# Mutating a minibinder against a Fusobacteriia ABC transporter protein

The target is an ABC transporter domain-containing protein from Fusobacteriia, possibly one domain of it: MLKFKNITTNEKKPYLNNLNLNISNGGFVLLNYKSKLEKNKMIDLICQLDTPKSGGIIIGGKNLSKFDCCSKIIHKRIGICFEDFKLIQTKDVLANIIFPLEIHTKLSLQKLIEIGEKQLKMFGLLDKKNNSLTTLNLEEKQRLNIARSMVLNPELIILDNPEIHLKAEKIEGLMKYLQDLNNKGKTIVIFTNNKKIENMIDCDKYILEKGAISNV

The starting binder has 63 residues: MNKKKIKEVAEKLAELYGLEEHAEKIKKLLVEDPNVFYVITSGGIADPEKLAEIIKEFKKAKQ

Co-folded model of the target and the binder:
């Protein structure tokens, strides 16, 4: 589902140096990391907001450095829960949830709102759908962040420290939900150094260190 | 992101999506709200026509 093939990044001292990672379809992976710079570089590359010096990234069989208009008709959906939320400050709560649907689907506005409201209800945010983000606390922003990452019903779900700001029962609920999605064939990748998360799930464990990946 | 990195990313995104004529708008959007582009690209490979529409309308929504 997700491959990093011999990735070296473009800094004088590369943040990633001959990095290899292969996550199969239906994989459940936990990635510890020693450097936020290295972790954030991986996410920026996945988002195409950075380009490697050498190597390639393949998602769902599509090489991200090679765009083909015909292949965009048949591609995998991705959902990312960002550590720093990356919520769009000029949009209210509902508009933030709908935005990925607007970009990646051709649904009517009424259908977008219907899906968006259902998603907000699932994450306990429906009553705040018209609120500005400035009215949300960090826990609510994290719930919105997670909700947005799931709204496309993605095949690949990447969660960057999703437990931060959540109470223990909410963390347990999230991990059970992710396990259910994985049991249905979804591919899940969690970046975290939190040992409680490690003990909640049966997953493959890796360490990002010195610009490369190793098994735990 | 620093100014040099923003320029490189904007040019790469424009090339990737066939939107080279919009490279300065993409650069401006990355400076003003890089979160828009993180969300656009995080869903997978986007439709170039839809991306061009969003770039054109971004200025209106900022107000």
């Amino acid at each position: 589902m997700l491959k990093f093939k011999n990735i070296t990044t473009n800094e004088k001292k590369p943040y990633l140096n001959n990095l290899n990672l292969n996550i199969s379809n239906g994989g459940f992976v936990l990635l510890n990391y020693k450097s936020k710079l290295e972790k954030n570089k991986m996410i920026d590359l996945i988002c195409q907001l950075d380009t490697p010096k050498s190597g390639g990234i393949i998602i769902g069989g599509k090489n991200l450095s090679k765009f083909d208009c015909c292949s965009k008709i048949i591609h995998k959906r991705i959902g990312i829960c960002f550590e720093d939320f990356k919520l769009i400050q000029t949009k209210d709560v509902l508009a933030n949830i709908i935005f990925p649907l607007e970009i990646h689907t051709k649904l009517s506005l009424q259908k977008l709102i219907e899906i968006g409201e259902k998603q907000l209800k699932m994450f306990g945010l429906l009553d705040k759908k018209n609120n500005s983000l400035t009215t949300l606390n960090l826990e609510e922003k994290q719930r919105l962040n997670i909700a947005r990452s799931m709204v496309l019903n993605p095949e690949l779900i990447i969660l960057d420290n999703p437990e931060i700001h959540l109470k223990a029962e909410k963390i347990e609920g999230l991990m059970k939900y992710l396990q259910d999605l994985n049991n249905k064939g979804k591919t899940i990748v969690i970046f975290t150094n939190n040992k409680k998360i490690e003990n909640m799930i049966d997953c493959d464990k890796y360490i990002l260190e010195k610009g490369a990946i190793s098994n735990v | 992101m620093n100014k040099k990195k923003i320029k490189e990313v904007a040019e790469k995104l424009a090339e990737l999506y066939g939107l080279e004529e919009h490279a300065e708008k993409i650069k401006k959007l990355l400076v003003e709200d890089p979160n828009v582009f993180y969300v656009i690209t995080s869903g997978g490979i986007a439709d170039p026509e839809k991306l061009a529409e969003i770039i054109k309308e971004f200025k209106k929504a900022k107000q």

The site combines a hydrophobic patch (target Ile88, Phe99, Ile103) with strand residues Ile78 and Ile80 and loops bearing Leu49, Phe67 and Phe82. The binder meets it mainly through helix 3 and the following loop.

All structures and binding changes here are computed, not observed. Each design mutates the baseline, the best binder so far, which is initially the starting sequence.

## Leu30 to Arg, Phe37 to Leu, Gly43 to Ala

Do these mutations push affinity up or down? Down, the model predicts, and it cannot place the binder reliably. In the baseline, Leu30 and Phe37 only graze target Leu49, while Gly43 makes a backbone hydrogen bond with target Ile78. The cause cannot be singled out.

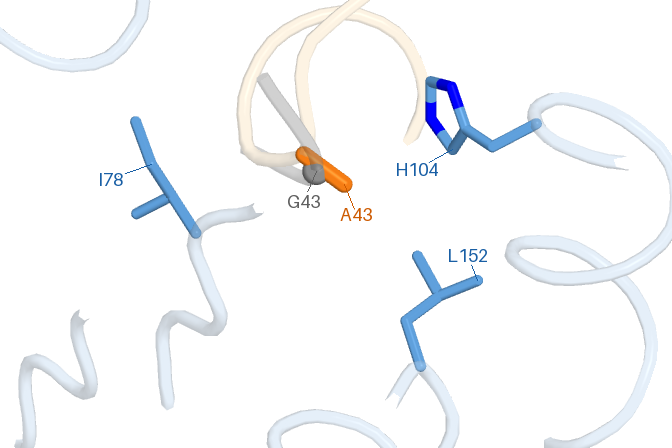
Gly43 to Ala near target Ile78, His104 and Leu152, with the old side chain gray, the new orange and target residues blue. Throughout, dashed lines are the polar contacts of just the one model drawn; the text counts only contacts that most of the models share.

## Thr41 to Ile, Ile45 to Tyr

What is the consequence for binding? Predicted binding is about the same. Ile41 still touches target Cys47 but lacks threonine's hydrogen bond. Loop residue 45 trades target Phe67 for backbone hydrogen bonds to target Ile74 and His104, while binder Tyr38 loses target Asp44. Gains and losses may cancel.

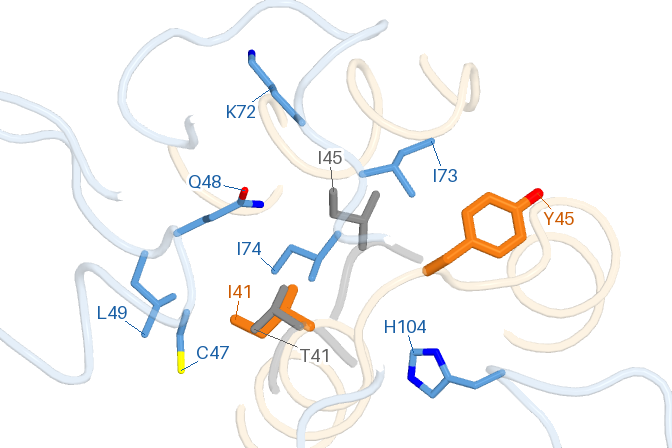
Thr41 to Ile and Ile45 to Tyr near target Cys47, Ile74 and His104.

## Leu16 to Phe, Leu30 to Glu

What does this pair do to binding? It impairs predicted binding, leaving the pose uncertain. Leu16, in helix 1, lies against target Gln48 and Phe67 in the baseline. Both designs that charge Leu30 fare worse, perhaps because it supports the binder's fold.

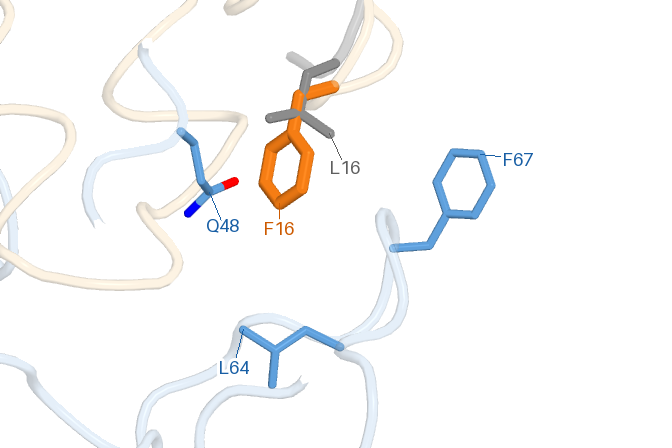
Leu16 to Phe near target Gln48, Leu64 and Phe67.

## Leu13 to Glu, Ile40 to Thr

Does affinity rise or fall? It is predicted to fall, with no dependable pose. Leu13 covers target Leu49, and Ile40 covers target Phe99 and Ile103. Polar replacements probably suit these greasy surfaces poorly.

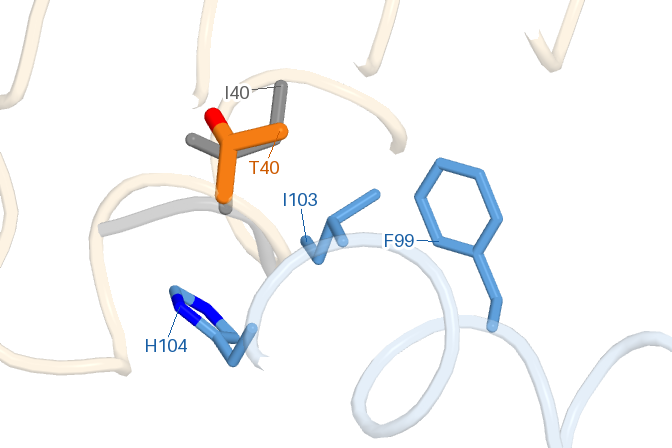
Ile40 to Thr near target Phe99, Ile103 and His104.

## Leu16 to Met, Asn35 to Asp, Pro48 to Tyr

How would you summarise the effect? Computed binding is essentially unaltered, though the binder shifts. Met16 leaves target Gln48 and Phe67, and Asp35 loses asparagine's hydrogen bond to target Leu87. Tyr48 moves from target Phe67 and Lys72 toward Leu64 and Ser65, perhaps compensating.

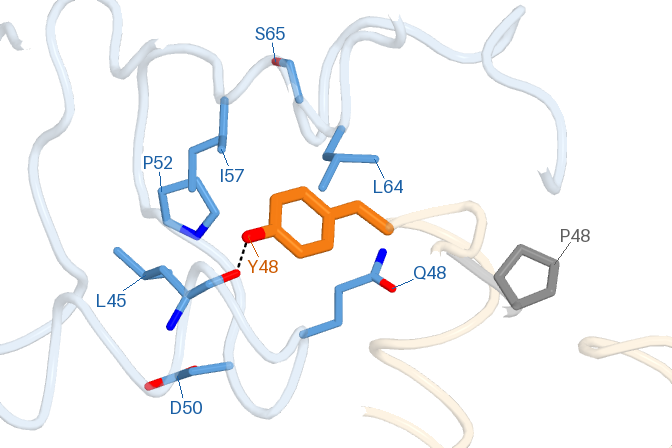
Pro48 to Tyr near target Gln48, Leu64 and Ser65, with the old binder laid onto the new pose.

## Leu16 to Lys, Ser42 to Thr

What happens to binding here? It is modelled as roughly unchanged. Lys16 makes no lasting target contact, while Thr42 keeps target Ile80 and Phe82 and adds Cys47. The binder shifts, bringing its Leu19 and His22 against target Ile103. Leu16's contacts seem dispensable.

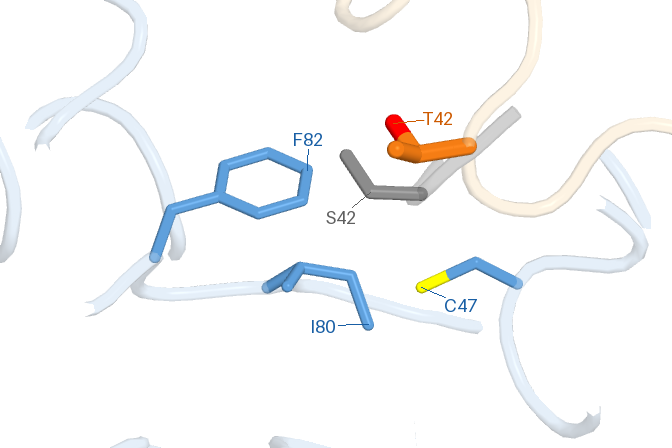
Ser42 to Thr near target Cys47, Ile80 and Phe82.

## Val39 to Lys, Asp47 to Pro

Which way does affinity move? Sharply down in the prediction, with no clear pose. Val39 nestles among target Ile88, Phe99, Pro100 and Arg148, where lysine would likely bury a charge beside another positive one. Pro47 also removes a salt bridge to target Lys106.

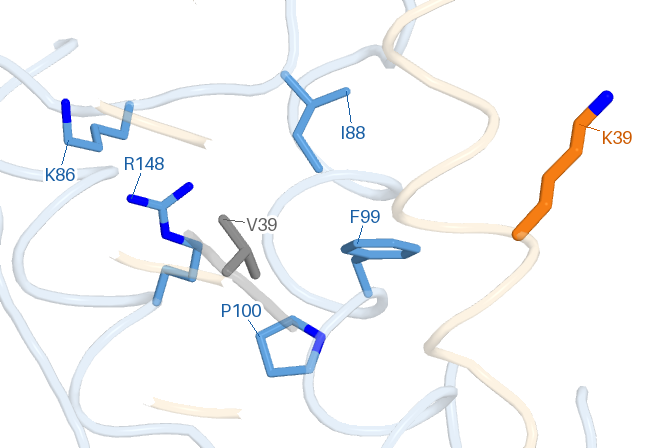
Val39 to Lys near target Ile88, Phe99 and Arg148, with the variant laid onto the earlier pose.

## Val36 to Tyr, Tyr38 to Leu, Ser42 to Lys

What is the net result for binding? Predicted binding is greatly reduced, and placement is unreliable. Val36 fits against target Ile88 and Phe99, and Ser42 against target Ile80 and Phe82, so larger residues may crowd both spots. Leu38 cannot make tyrosine's hydrogen bond to target Asp44.

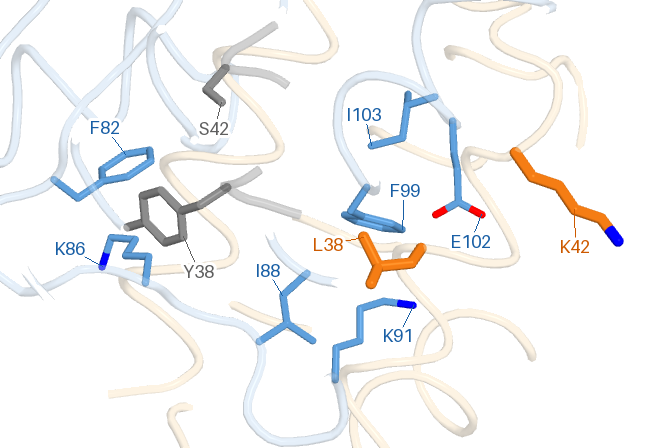
Ser42 to Lys and Tyr38 to Leu with target Phe82, Lys86 and Ile88, the variant laid onto the earlier pose.

## Leu13 to Ser, Tyr17 to Phe, Phe37 to Leu

What do these mutations do to binding? They weaken it in the model, which settles on no pose. Tyr17 and Phe37 only brush the target, whereas Leu13 rests on target Leu49. Both polar replacements of Leu13 accompany losses, as does Leu37 both times, so blame is unclear.

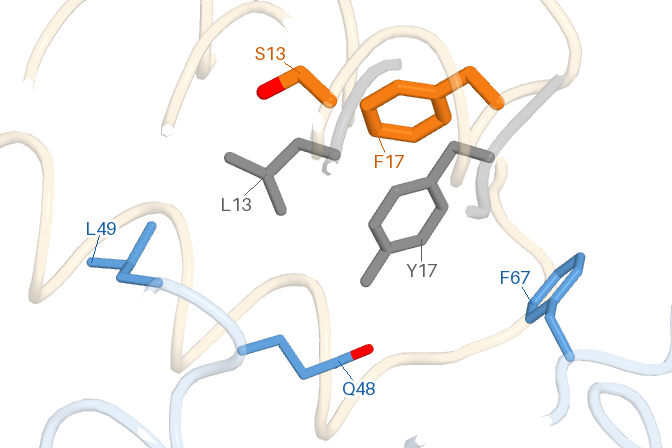
Tyr17 to Phe and Leu13 to Ser near target Gln48, Leu49 and Phe67, with the variant laid onto the earlier pose.

## Gly43 to Ala, Ile45 to Val

Does affinity go up or down? Neither, the prediction suggests. Ala43 exchanges the backbone bond with target Ile78 for contact with target His104. Val45 leaves target Phe67 for Lys72, Ile73 and Ile74, and its backbone bonds to target His104. Alanine therefore seems tolerable at 43 here.

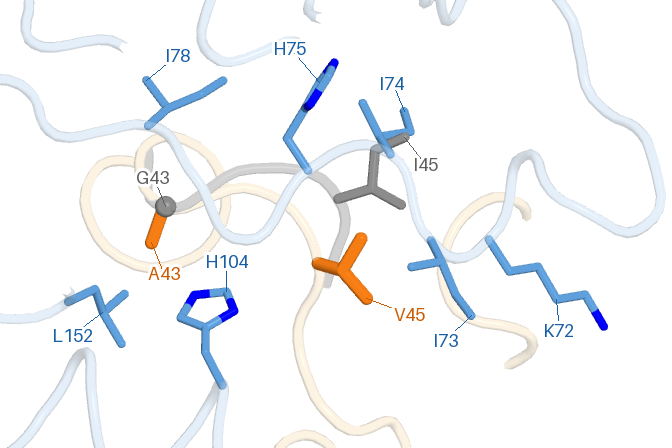
Ile45 to Val and Gly43 to Ala near target Ile74, Ile78 and His104.

## Asn35 to His, Tyr38 to Lys

How does binding respond? It is predicted to drop, and the pose is unresolved. Asn35 hydrogen-bonds to the backbone of target Leu87, and Tyr38 spans target Cys47, Leu49, Phe82 and Lys86. Lysine probably cannot replace that broad ring.

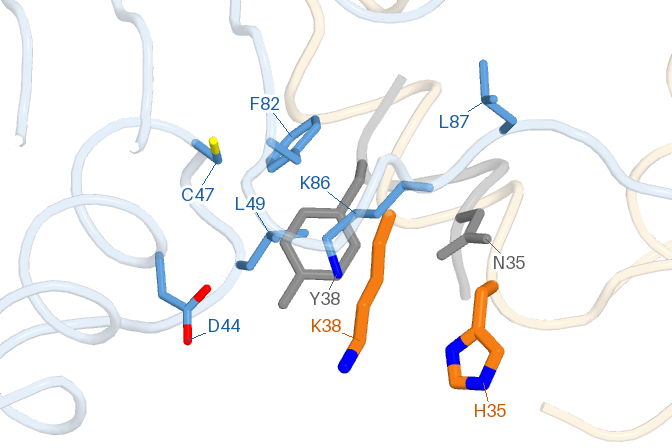
Tyr38 to Lys and Asn35 to His near target Phe82, Lys86 and Leu87.

## Lys5 to Arg, Asn35 to Ile

What effect do these have? They impair computed binding, with no trustworthy pose. Lys5 pairs with target Asp50 but sits near target Lys41, and arginine keeps that charge. Ile35 lacks a hydrogen-bonding side chain, but Asp35 loses the target Leu87 bond without evident harm, so contacts leave this unexplained.

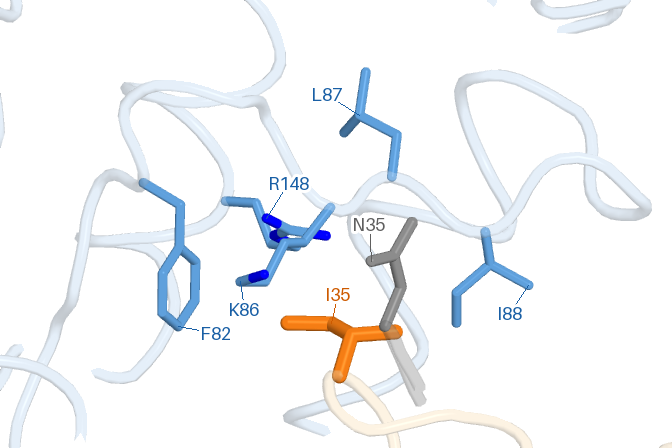
Asn35 to Ile near target Lys86, Leu87 and Ile88.

## Asn35 to Pro, Ala61 to Asn

Is affinity pushed up or down? Neither way appreciably, by prediction. Pro35 keeps target Lys86 without the bond to target Leu87, and residue 61 stays off the interface. New backbone bonds from the binder's loop to target Ile103 and His104 may offset the loss.

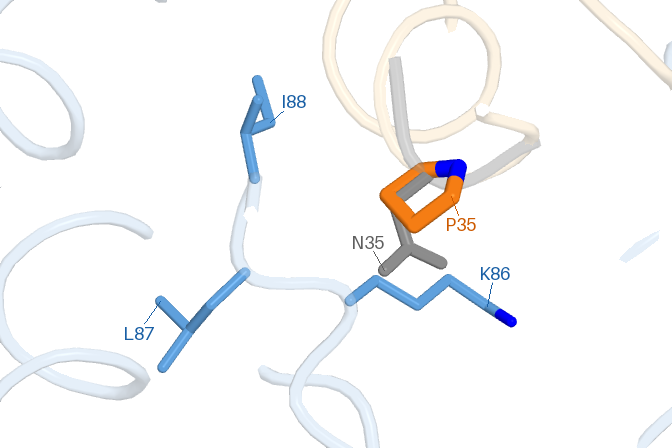
Asn35 to Pro near target Lys86, Leu87 and Ile88.

## Lys5 to Arg, Tyr38 to Lys

What follows for binding? Predicted binding is reduced, and the binder's position is uncertain. Arg5 conserves charge, whereas Lys38 removes the ring lying against target Leu49 and Phe82. Every design replacing Tyr38 fares worse, though none changes it alone.

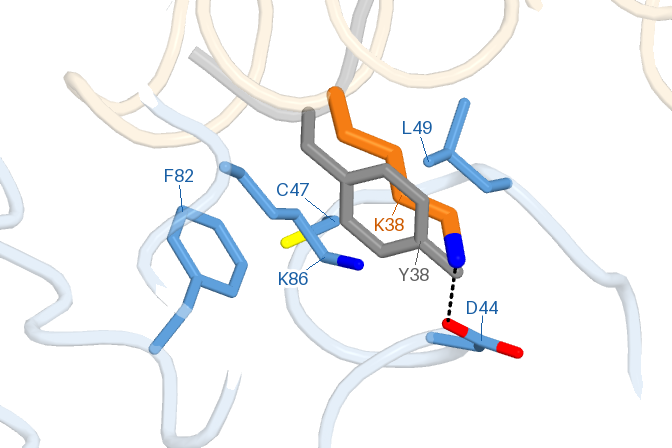
Tyr38 to Lys near target Asp44, Leu49 and Phe82.

## Ser42 to Ile, Gly44 to Phe

What do these loop mutations do? They greatly enhance predicted binding, and this design becomes the baseline. Ile42 adds target Cys47 to Ile80 and Phe82. Gly44 hardly reaches the target, but Phe44 meets target His75, Lys76, His104 and Leu152, plausibly filling an empty hollow.

The binder also shifts. Its Leu19 and His22 reach target Ile103 and its Glu21 pairs with target Lys106, while helix 1 gives up contacts with target Leu49, Asp50 and Phe67.

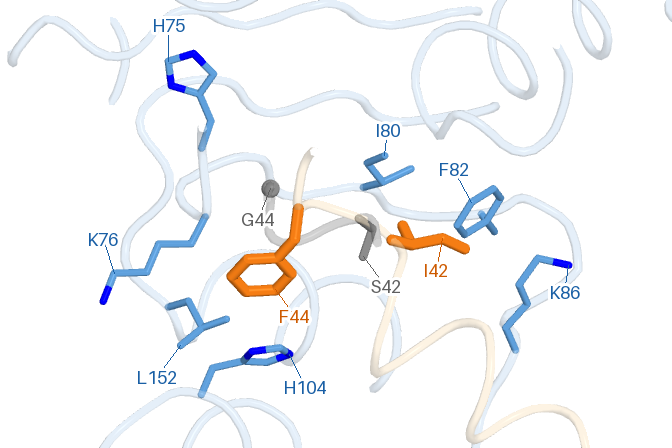
Ser42 to Ile and Gly44 to Phe near target Ile80, Phe82, His104 and Leu152.

## Leu19 to Ile, Ile42 to Ser, Glu49 to Lys

Does affinity climb or drop? It climbs in the model, and all three mutations enter the baseline. Ile19 stays on target Ile103, Ser42 gives up target Cys47, and residue 49 remains off the interface. Binder Tyr17 and Ile26 gain target His104 and Ile103, respectively. No one mutation earns the credit, but serine's return suggests that Phe44 drives the previous gain.

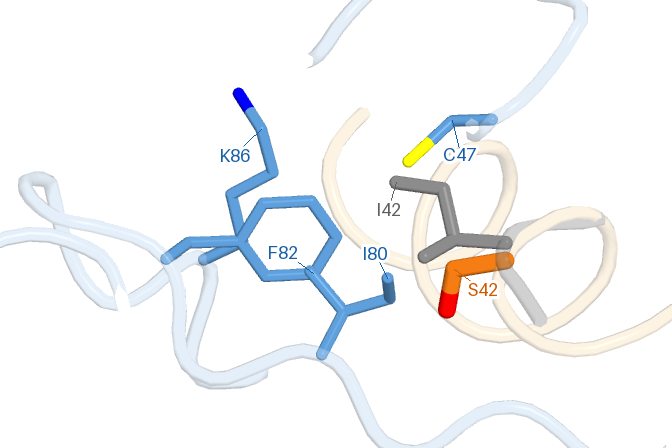
Ile42 to Ser near target Cys47, Ile80 and Phe82.

## Val36 to Leu, Asp47 to Phe

What is the binding consequence? A large predicted reduction. Leu36 keeps target Ile88 but loses Phe99, and Phe47 moves from target Phe67 to Cys70. Binder Tyr17, Leu29 and Asp33 lose contacts too. A larger residue at 36 may unseat helix 3, although position 47 could equally matter.

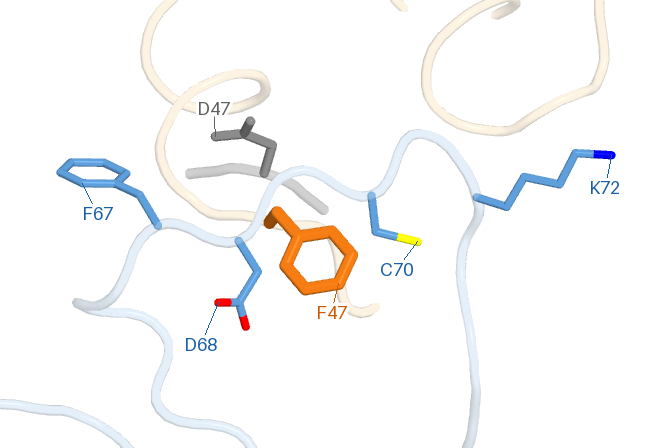
Asp47 to Phe near target Phe67, Cys70 and Lys72.

## Ile19 to Glu, Gly43 to Ala, Leu51 to Asn

What does this set do to binding? It severely impairs predicted binding. Glu19 abandons target Ile103, a poor partner for a charge. Asn51 swaps packing against target Gln48 for a hydrogen bond to its backbone. Ala43 keeps the bond to target Ile78, but binder Phe44 loses target Leu152. Lost hydrophobic contact is a plausible cause.

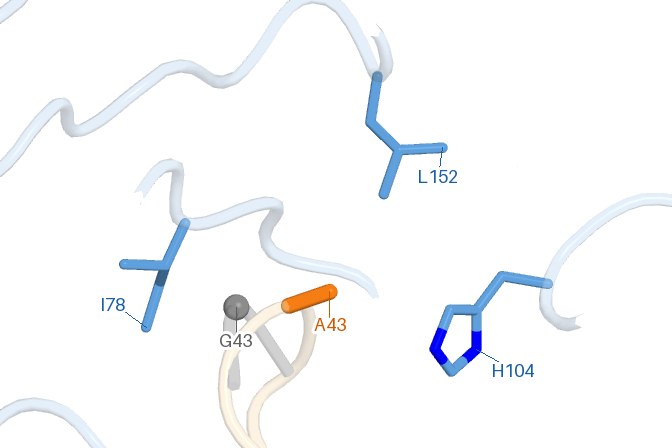
Gly43 to Ala near target Ile78, His104 and Leu152.

## What this target wants

The best design carries Leu19 to Ile, Gly44 to Phe and Glu49 to Lys. It is predicted to bind far better than the start, with a confidently modelled interface.

Its sequence is: MNKKKIKEVAEKLAELYGIEEHAEKIKKLLVEDPNVFYVITSGFIADPKKLAEIIKEFKKAKQ

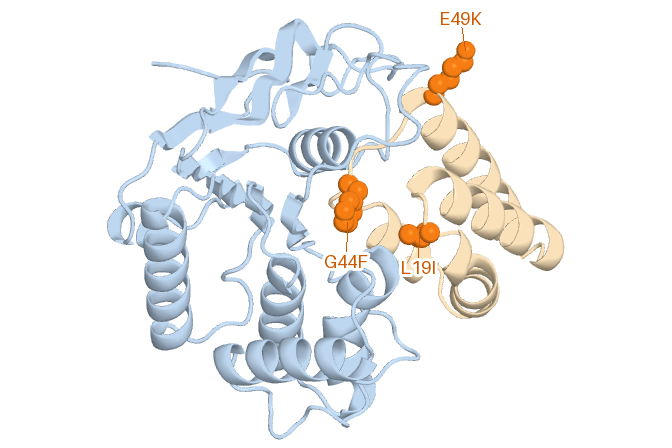
The final complex, with the target pale blue, the binder pale orange and side chains that differ from the start as orange spheres.

The predictions favor an aromatic ring at binder position 44, against target Arg77, His104 and Leu152. Around it, Ser42 suffices against target Ile80 and Phe82, and the backbones of Gly43 and Ile45 bond to target Ile78 and Ile74.

They also favor compact hydrophobic residues at binder positions 36, 39 and 40 over the target's Ile88 and Phe99 patch, and aliphatic ones at 19 and 26 on target Ile103. Binder Tyr38 is worth keeping against target Leu49 and Lys86. At the rim, binder Glu21 and Lys25 complement target Lys106 and Glu102.

Designs fare worse in the predictions when they charge binder positions 19, 30 or 39, enlarge 36, make 13 or 40 polar, or replace Tyr38 or Asp47. Because mutations always come in groups, each of these warnings is an inference.